# Side-chain changes in a minibinder against a Rhodococcus ESAT-6-like protein

The binder covers a long, largely hydrophobic surface formed by two helices of a Rhodococcus ESAT-6-like protein and the loop between them. It is a 69-residue minibinder that lays two helices of its own along this surface. All structures and binding outcomes described here are computed by a model, and none is measured.

Target sequence: MGSEPLSAVLEELHDLCRSTGRVADELARGLGSVQPDIERVADGWVGASGSAFDAHWESVCSRARVVTRELASIAVVLDQATRDYAKADDSVALRVSVLNLE

Starting binder sequence: SSSSSSSSSSSKKKKKALKKIEKKLKRAARLARKVIREQFDDPEEAEEVIEDFEESIEDLFEFLREVFA

Co-folded model of the target and the binder:
């Protein structure tokens, strides 16, 4: 087993996993940080335009939840790949090709 | 008018809040897109999810531009 190829792959997978988790966190944090501003814009709005604004914001939040779920799915796959490489034999490069997270 | 701040002050606050919301949402969408594109060579399902999110943001701001045009 080439120690440098295996450890390099593990470092890449850990970095990708951290990066994915960080982006999911930034997405959630970004939505949360604008919520007070959303409420301020909606406050005092009446009638159809206020209801339309609320509907558009709810759509954004709903879509963001789907995106967060997709990011979590990516993180699970990366975590699994990391575990697989931690147990991998000397053929890490061939295993990476087979286990590619495409 | 009961507000001593004058009427135009409220509209300015809403426009400022809208710009802040737009900036943060677009940044969040851009970061999510980058991760999804980098993790998959061509994950069409994941890209559809991101496109739907970006579209919902665009729809929101298209509406807001009409209201504050």
């Amino acid at each position: 087993m080439g120690s440098e190829p295996l450890s390099a792959v593990l470092e890449e997978l850990h970095d990708l996993c951290r990066s994915t988790g960080r982006v999911a966190d930034e997405l959630a944090r970004g939505l949360g940080s604008v919520q007070p501003d959303i409420e301020r814009v909606a406050d005092g709005w009446v009638g159809a335009s206020g209801s339309a604004f609320d509907a558009h914001w709810e759509s954004v939040c709903s879509r963001a939840r789907v995106v967060t779920r997709e990011l979590a799915s990516i993180a699970v796959v990366l975590d699994q790949a990391t575990r697989d490489y931690a147990k991998a034999d000397d053929s890490v490069a061939l295993r990476v090709s087979v286990l590619n997270l495409e | 008018s009961s507000s001593s701040s004058s009427s135009s002050s409220s509209s300015k606050k809403k426009k400022k809040a809208l710009k802040k919301i737009e900036k943060k949402l677009k940044r969040a969408a851009r970061l999510a897109r980058k991760v999804i594109r980098e993790q998959f060579d061509d994950p069409e399902e994941a890209e559809e999810v991101i496109e739907d999110f970006e579209e919902s943001i665009e729809d929101l701001f298209e509406f807001l531009r009409e209201v504050f045009a």

Initially, binder helix 1 runs from target Val41 past Val34 and Leu27 to Leu16 and Ile74. Helix 2 returns over target Val67 and Val60 to an aromatic patch of Trp45, Phe53, His56 and Trp57. Each round changes the parent sequence, meaning the best binder so far.

Round 1. If glutamine 39 is changed to valine, binding is predicted to improve. In helix 1, the glutamine lies against target Leu16 and Ile74, whereas the valine meets Ile74 and Leu78. A nonpolar side chain probably suits this aliphatic patch better than an amide. The change is kept.

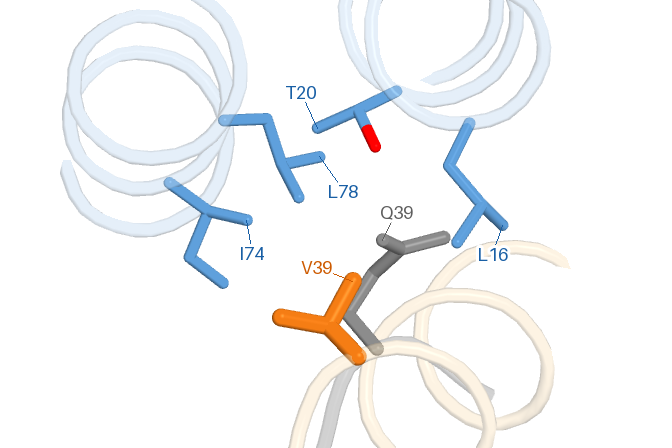
Glutamine 39 to valine beside target Leu16, Thr20, Ile74 and Leu78, with the old side chain gray, the new one orange and the target blue. Each close-up shows one of several predicted models, with close polar atoms joined by dashes; a bond that most other predictions lack is treated as absent in the text.

Round 2. The variant with lysine 13 to arginine, lysine 20 to arginine and alanine 28 to leucine shows improved predicted binding. At position 28, alanine reaches only target Leu27, while leucine also covers Glu26 and Gly30, plausibly filling the space above the glycine. Binder Arg20 forms a salt bridge with target Asp37, which the parent's lysine does not hold steadily, and Arg13 grazes target Arg40. The contributions are not separable, and all three changes are kept.

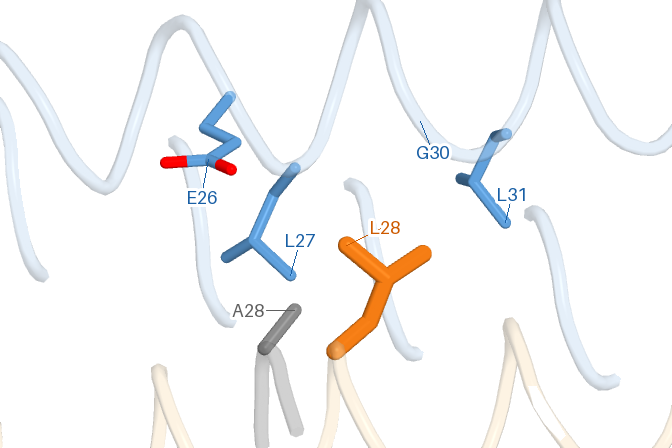
Alanine 28 to leucine beside target Glu26, Leu27, Gly30 and Leu31.

Round 3. Together, isoleucine 21 to tryptophan, aspartate 59 to leucine and phenylalanine 63 to tyrosine sharply reduce predicted affinity. No reliable complex emerges, so the new contacts are unknown. In the parent, Ile21 fits against target Val34, Asp37 and Ile38, where tryptophan may be too large. Binder Asp59 only brushes target His56, and Phe63 rests on the aromatic patch. The parent is retained.

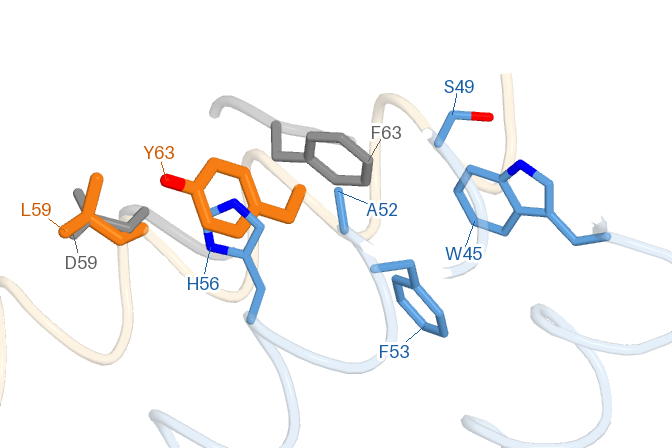
Phenylalanine 63 to tyrosine and aspartate 59 to leucine, laid onto the parent's pose near target Trp45, Ser49, Ala52, Phe53 and His56.

Round 4. Versus the parent sequence, a variant with isoleucine 36 to leucine, phenylalanine 63 to glutamate, leucine 64 to alanine and valine 67 to glutamate is predicted to bind better. Binder Leu36 settles on target Leu71, which the isoleucine scarcely reaches. Binder Glu63 preserves the phenylalanine's contacts, Glu67 stays on target Trp45, and Ala64 keeps target Phe53 but leaves Trp45. Binder Leu60 also gains target Trp57. The edge of the aromatic patch appears exposed enough to accept charges. All four changes carry forward.

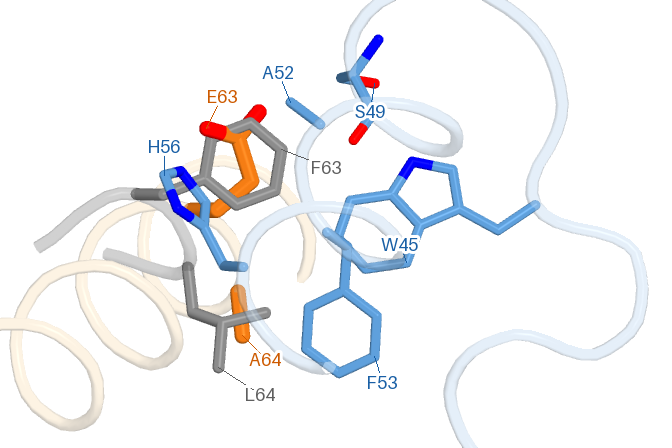
Phenylalanine 63 to glutamate and leucine 64 to alanine beside target Trp45, Ser49, Ala52, Phe53 and His56.

Round 5. Changing arginine 27 to histidine makes little difference to modelled binding. The arginine's salt bridge with target Glu26 gives way to a faint contact, suggesting that this ion pair contributes little. The parent stands.

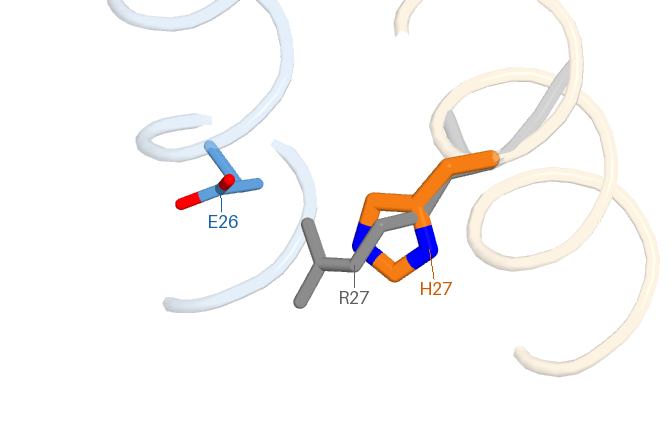
Arginine 27 to histidine beside target Glu26.

Round 6. When lysine 14 to methionine, glutamate 38 to aspartate and valine 39 to isoleucine are introduced, predicted binding is greatly weakened. Binder Lys14 donates hydrogen bonds to the target backbone at Val41 and Asp43. Methionine touches Val41 and Gly44 but cannot replace those bonds, a possible cause of the decline. Binder Ile39 also loses target Leu16, which either acid at position 38 only skims. The changes are discarded.

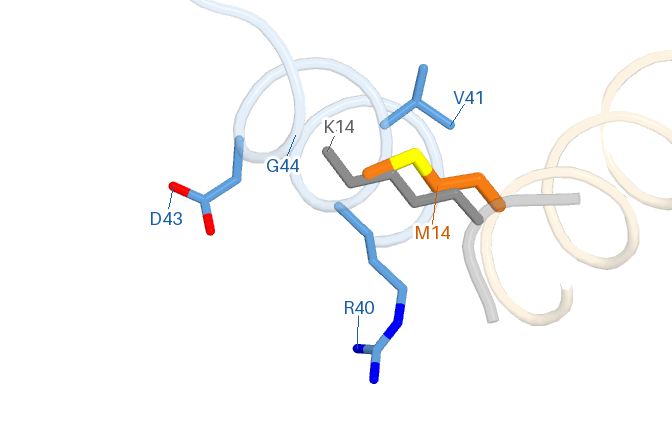
Lysine 14 to methionine beside target Arg40, Val41, Asp43 and Gly44.

Round 7. If isoleucine 21 to arginine, leucine 28 to lysine, valine 49 to tyrosine and alanine 64 to tryptophan are combined, much poorer binding is expected. The model cannot place this variant with confidence. Charges replace the side chains covering target Val34, Ile38 and Leu27, and large rings replace small groups facing target Val67 and Phe53. Either buried charge or crowding could be responsible. The parent is unchanged.

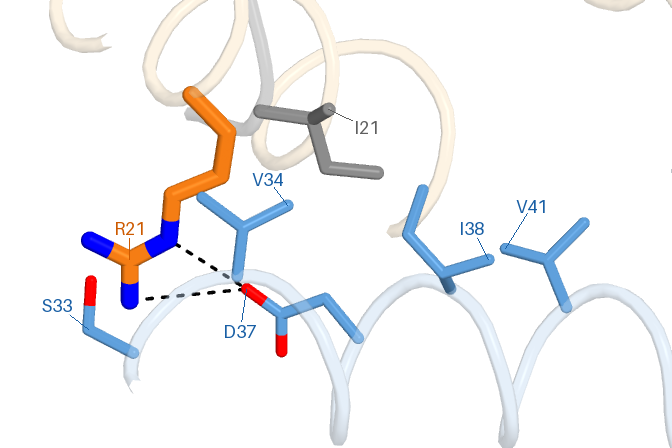
Isoleucine 21 to arginine near target Ser33, Val34, Asp37, Ile38 and Val41.

Round 8. The variant with alanine 32 to leucine and leucine 60 to tyrosine shows greatly reduced predicted binding. Binder Leu32 presses on target Val67 and Leu71, where alanine makes only light contact nearby. Binder Tyr60 gains target Ile38 but loses Val60, and binder Ser56, Ile57 and Glu63 each lose a contact. The added bulk may push the helices out of position. Neither change is kept.

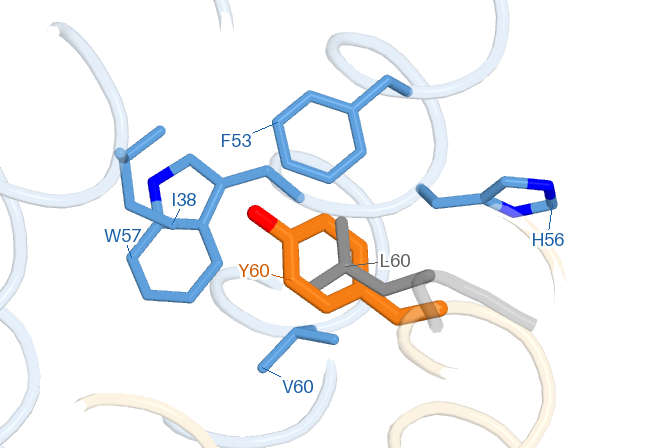
Leucine 60 to tyrosine among target Ile38, Phe53, His56, Trp57 and Val60.

Round 9. As a set, arginine 20 to lysine, leucine 25 to tyrosine, leucine 31 to glutamate and valine 35 to leucine strongly lower computed affinity. Binder Leu25 lies on target Trp57 and Val60, but tyrosine turns toward Leu27, Leu31 and Val34 and hydrogen-bonds to the target backbone. Neighbouring binder Lys24 and Leu28 lose contacts, which suggests disturbed packing. Binder Lys20 retains the salt bridge, Glu31 sets a charge against target Val23, and Leu35 adds target Ser19. The parent remains.

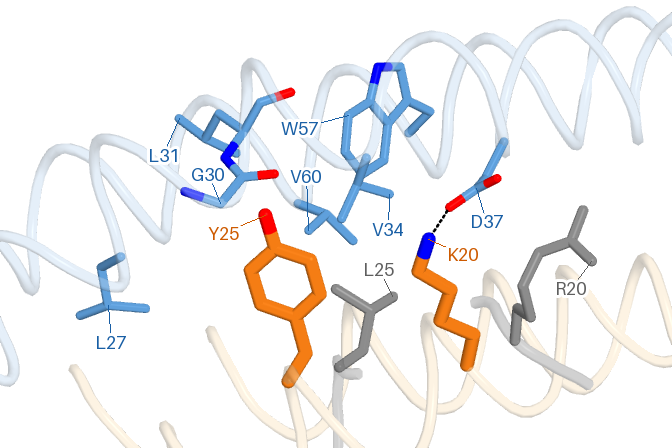
Leucine 25 to tyrosine and arginine 20 to lysine near target Leu27, Gly30, Leu31, Val34, Asp37, Trp57 and Val60.

Round 10. Versus the parent sequence, a variant with glutamate 38 to arginine, leucine 60 to lysine, glutamate 63 to threonine and phenylalanine 68 to isoleucine is predicted to bind about equally well. Binder Arg38 gains a salt bridge with target Asp15. Binder Lys60 leaves target Phe53 and Trp57, Thr63 keeps only target His56, and Ile68 leaves target Val41. Gains and losses may cancel, and the set is not adopted.

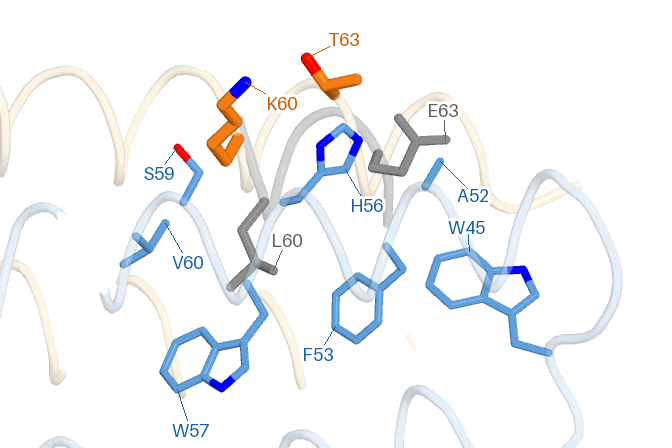
Leucine 60 to lysine and glutamate 63 to threonine near target Trp45, Ala52, Phe53, His56, Trp57 and Val60.

Round 11. Changing valine 35 to alanine leaves predicted binding much the same. Alanine gives up target Thr20 but holds Val23 and Leu71, while binder Leu36 gains target Val67. A methyl group appears sufficient here. The parent keeps its valine.

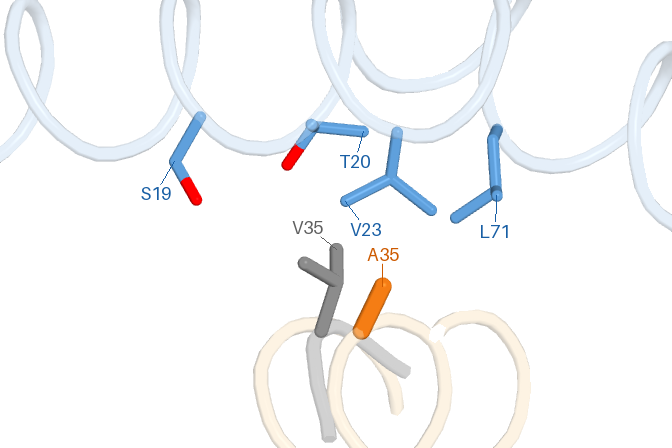
Valine 35 to alanine beside target Ser19, Thr20, Val23 and Leu71.

Round 12. When arginine 27 to proline, glutamate 38 to glutamine, phenylalanine 53 to alanine and glutamate 63 to lysine are introduced, modelled binding falls steeply. Binder Phe53 spans target Leu27, Arg63 and Ala64, whereas alanine hardly reaches Arg63 and probably leaves a cavity. Proline loses the salt bridge with target Glu26 and may distort helix 1. Binder Gln38 and Lys63 largely preserve the old contacts. None is kept.

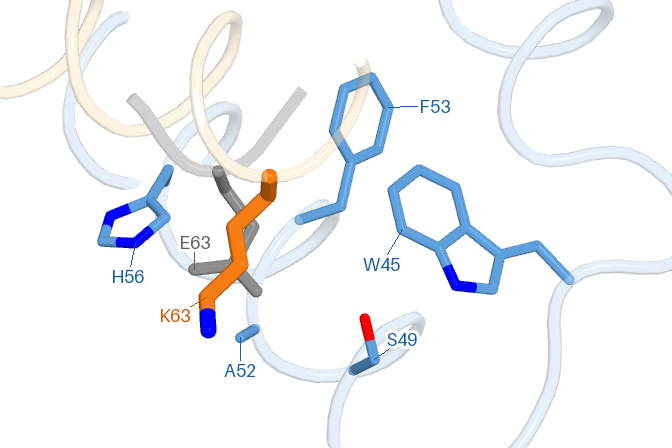
Glutamate 63 to lysine beside target Trp45, Ser49, Ala52, Phe53 and His56.

Round 13. If valine 35 is changed to isoleucine and phenylalanine 68 to valine, essentially no change in binding is expected. Binder Ile35 adds target Ser19 to the valine's contacts, while Val68 leaves target Trp45 and only grazes Val41. The last turn of helix 2 seems not to require a ring. The parent stands.

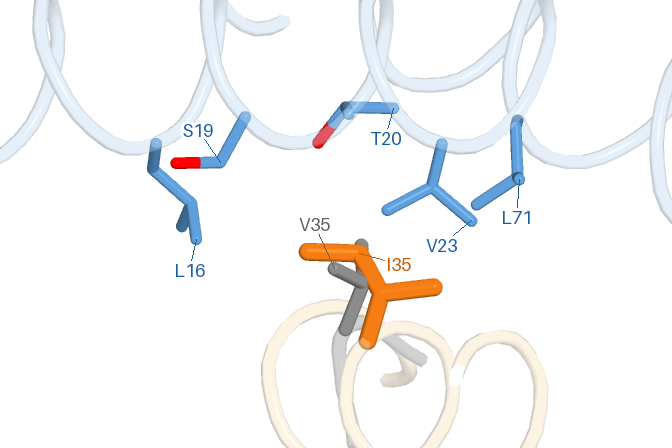
Valine 35 to isoleucine beside target Leu16, Ser19, Thr20, Val23 and Leu71.

Round 14. The variant with lysine 14 to leucine, arginine 20 to glutamate and aspartate 52 to lysine shows much weaker predicted binding. Binder Leu14 still touches target Val41 but, like methionine, lacks the backbone hydrogen bonds. Binder Glu20 loses the salt bridge with target Asp37, and Lys52 replaces an acid with a positive charge beside target Arg63. Each could contribute, and all are discarded.

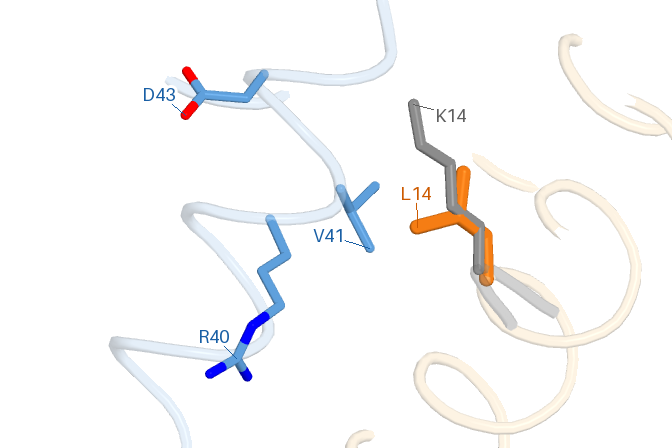
Lysine 14 to leucine beside target Arg40, Val41 and Asp43.

Round 15. The pairing of valine 49 to tyrosine and serine 56 to tyrosine is roughly neutral for computed affinity. Binder Tyr49 shifts from target Val67 to Val66 and Glu70, hydrogen-bonding to the latter. Binder Tyr56 adds target Arg63 to Ser59 and Val60. Both rings are accommodated, but the contacts do not explain the lack of gain. The parent is retained.

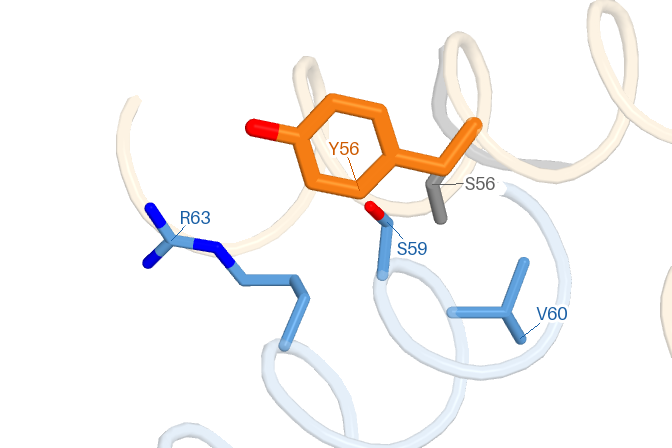
Serine 56 to tyrosine beside target Ser59, Val60 and Arg63.

Round 16. Versus the parent sequence, a variant with leucine 28 to alanine and serine 56 to threonine is predicted to bind worse. Alanine loses target Gly30 and most of its contact with Leu27, while threonine exchanges target Ser59 for Arg63. Together with round 2, this points to a benefit from Leu28, although neither round isolates it. The changes are dropped.

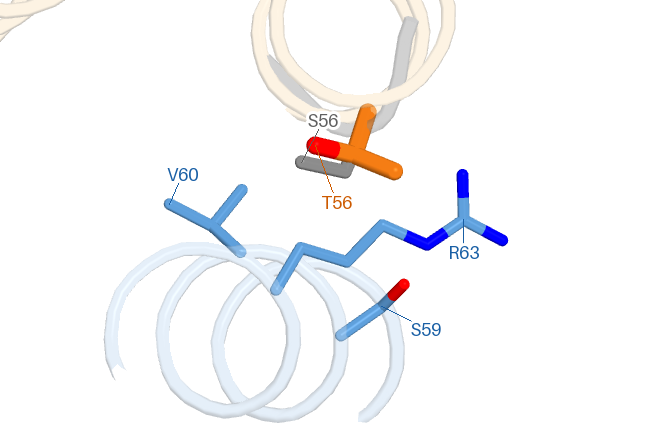
Serine 56 to threonine beside target Ser59, Val60 and Arg63.

Round 17. Combining valine 35 to alanine with valine 49 to isoleucine improves predicted binding. Binder Ala35 behaves as in round 11, and Ile49 trades packing on target Val67 for light contact with Val66, Val67 and Glu70. Binder Leu36, Glu38 and Phe40 gain target Val67, Leu16 and Glu70, respectively. Since the alanine alone is neutral, the gain probably requires the isoleucine, although its slight contacts do not explain why. Both changes are kept.

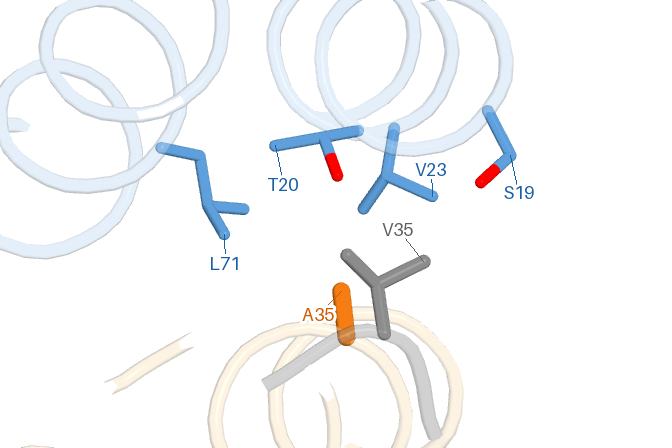
Valine 35 to alanine beside target Ser19, Thr20, Val23 and Leu71.

The best design combines the changes from rounds 1, 2, 4 and 17. Its interface is modelled with confidence, and it is predicted to bind far better than the starting sequence.

Final binder sequence: SSSSSSSSSSSKRKKKALKRIEKKLKRLARLARKALREVFDDPEEAEEIIEDFEESIEDLFEEAREEFA

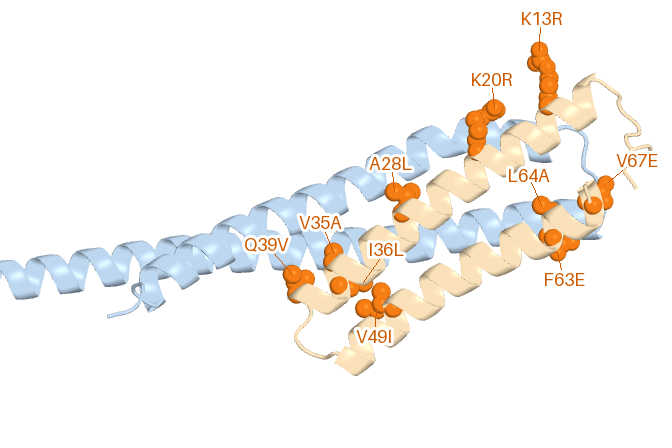
The final complex, with the target pale blue, the binder pale orange and side chains that differ from the start as orange spheres.

Against this target, the predictions favor moderately sized aliphatic residues along binder helix 1. Ile21 covers target Val34 and Ile38, Leu25 covers Trp57 and Val60, Leu28 covers Leu27 and Gly30, Leu36 covers Val67 and Leu71, and Val39 covers Leu16 and Ile74. In helix 2, they favor Phe53 against target Leu27 and Ala64, Leu60 on the aromatic patch, and Ile49 when paired with Ala35. The preferred polar anchors are binder Lys14, bonded to the target backbone at Val41 and Asp43, and a positive residue at 20 opposite target Asp37. Binder positions 27, 35, 63, 67 and 68 allow some variety.

The predictions argue against enlarging binder positions 21, 25, 32 and 60, shrinking 28 or 53, removing the lysine at 14, placing proline within helix 1, and setting like charges opposite target Asp37 or Arg63. These cautions are inferred from rounds with several simultaneous changes, so the cost of each alone is uncertain.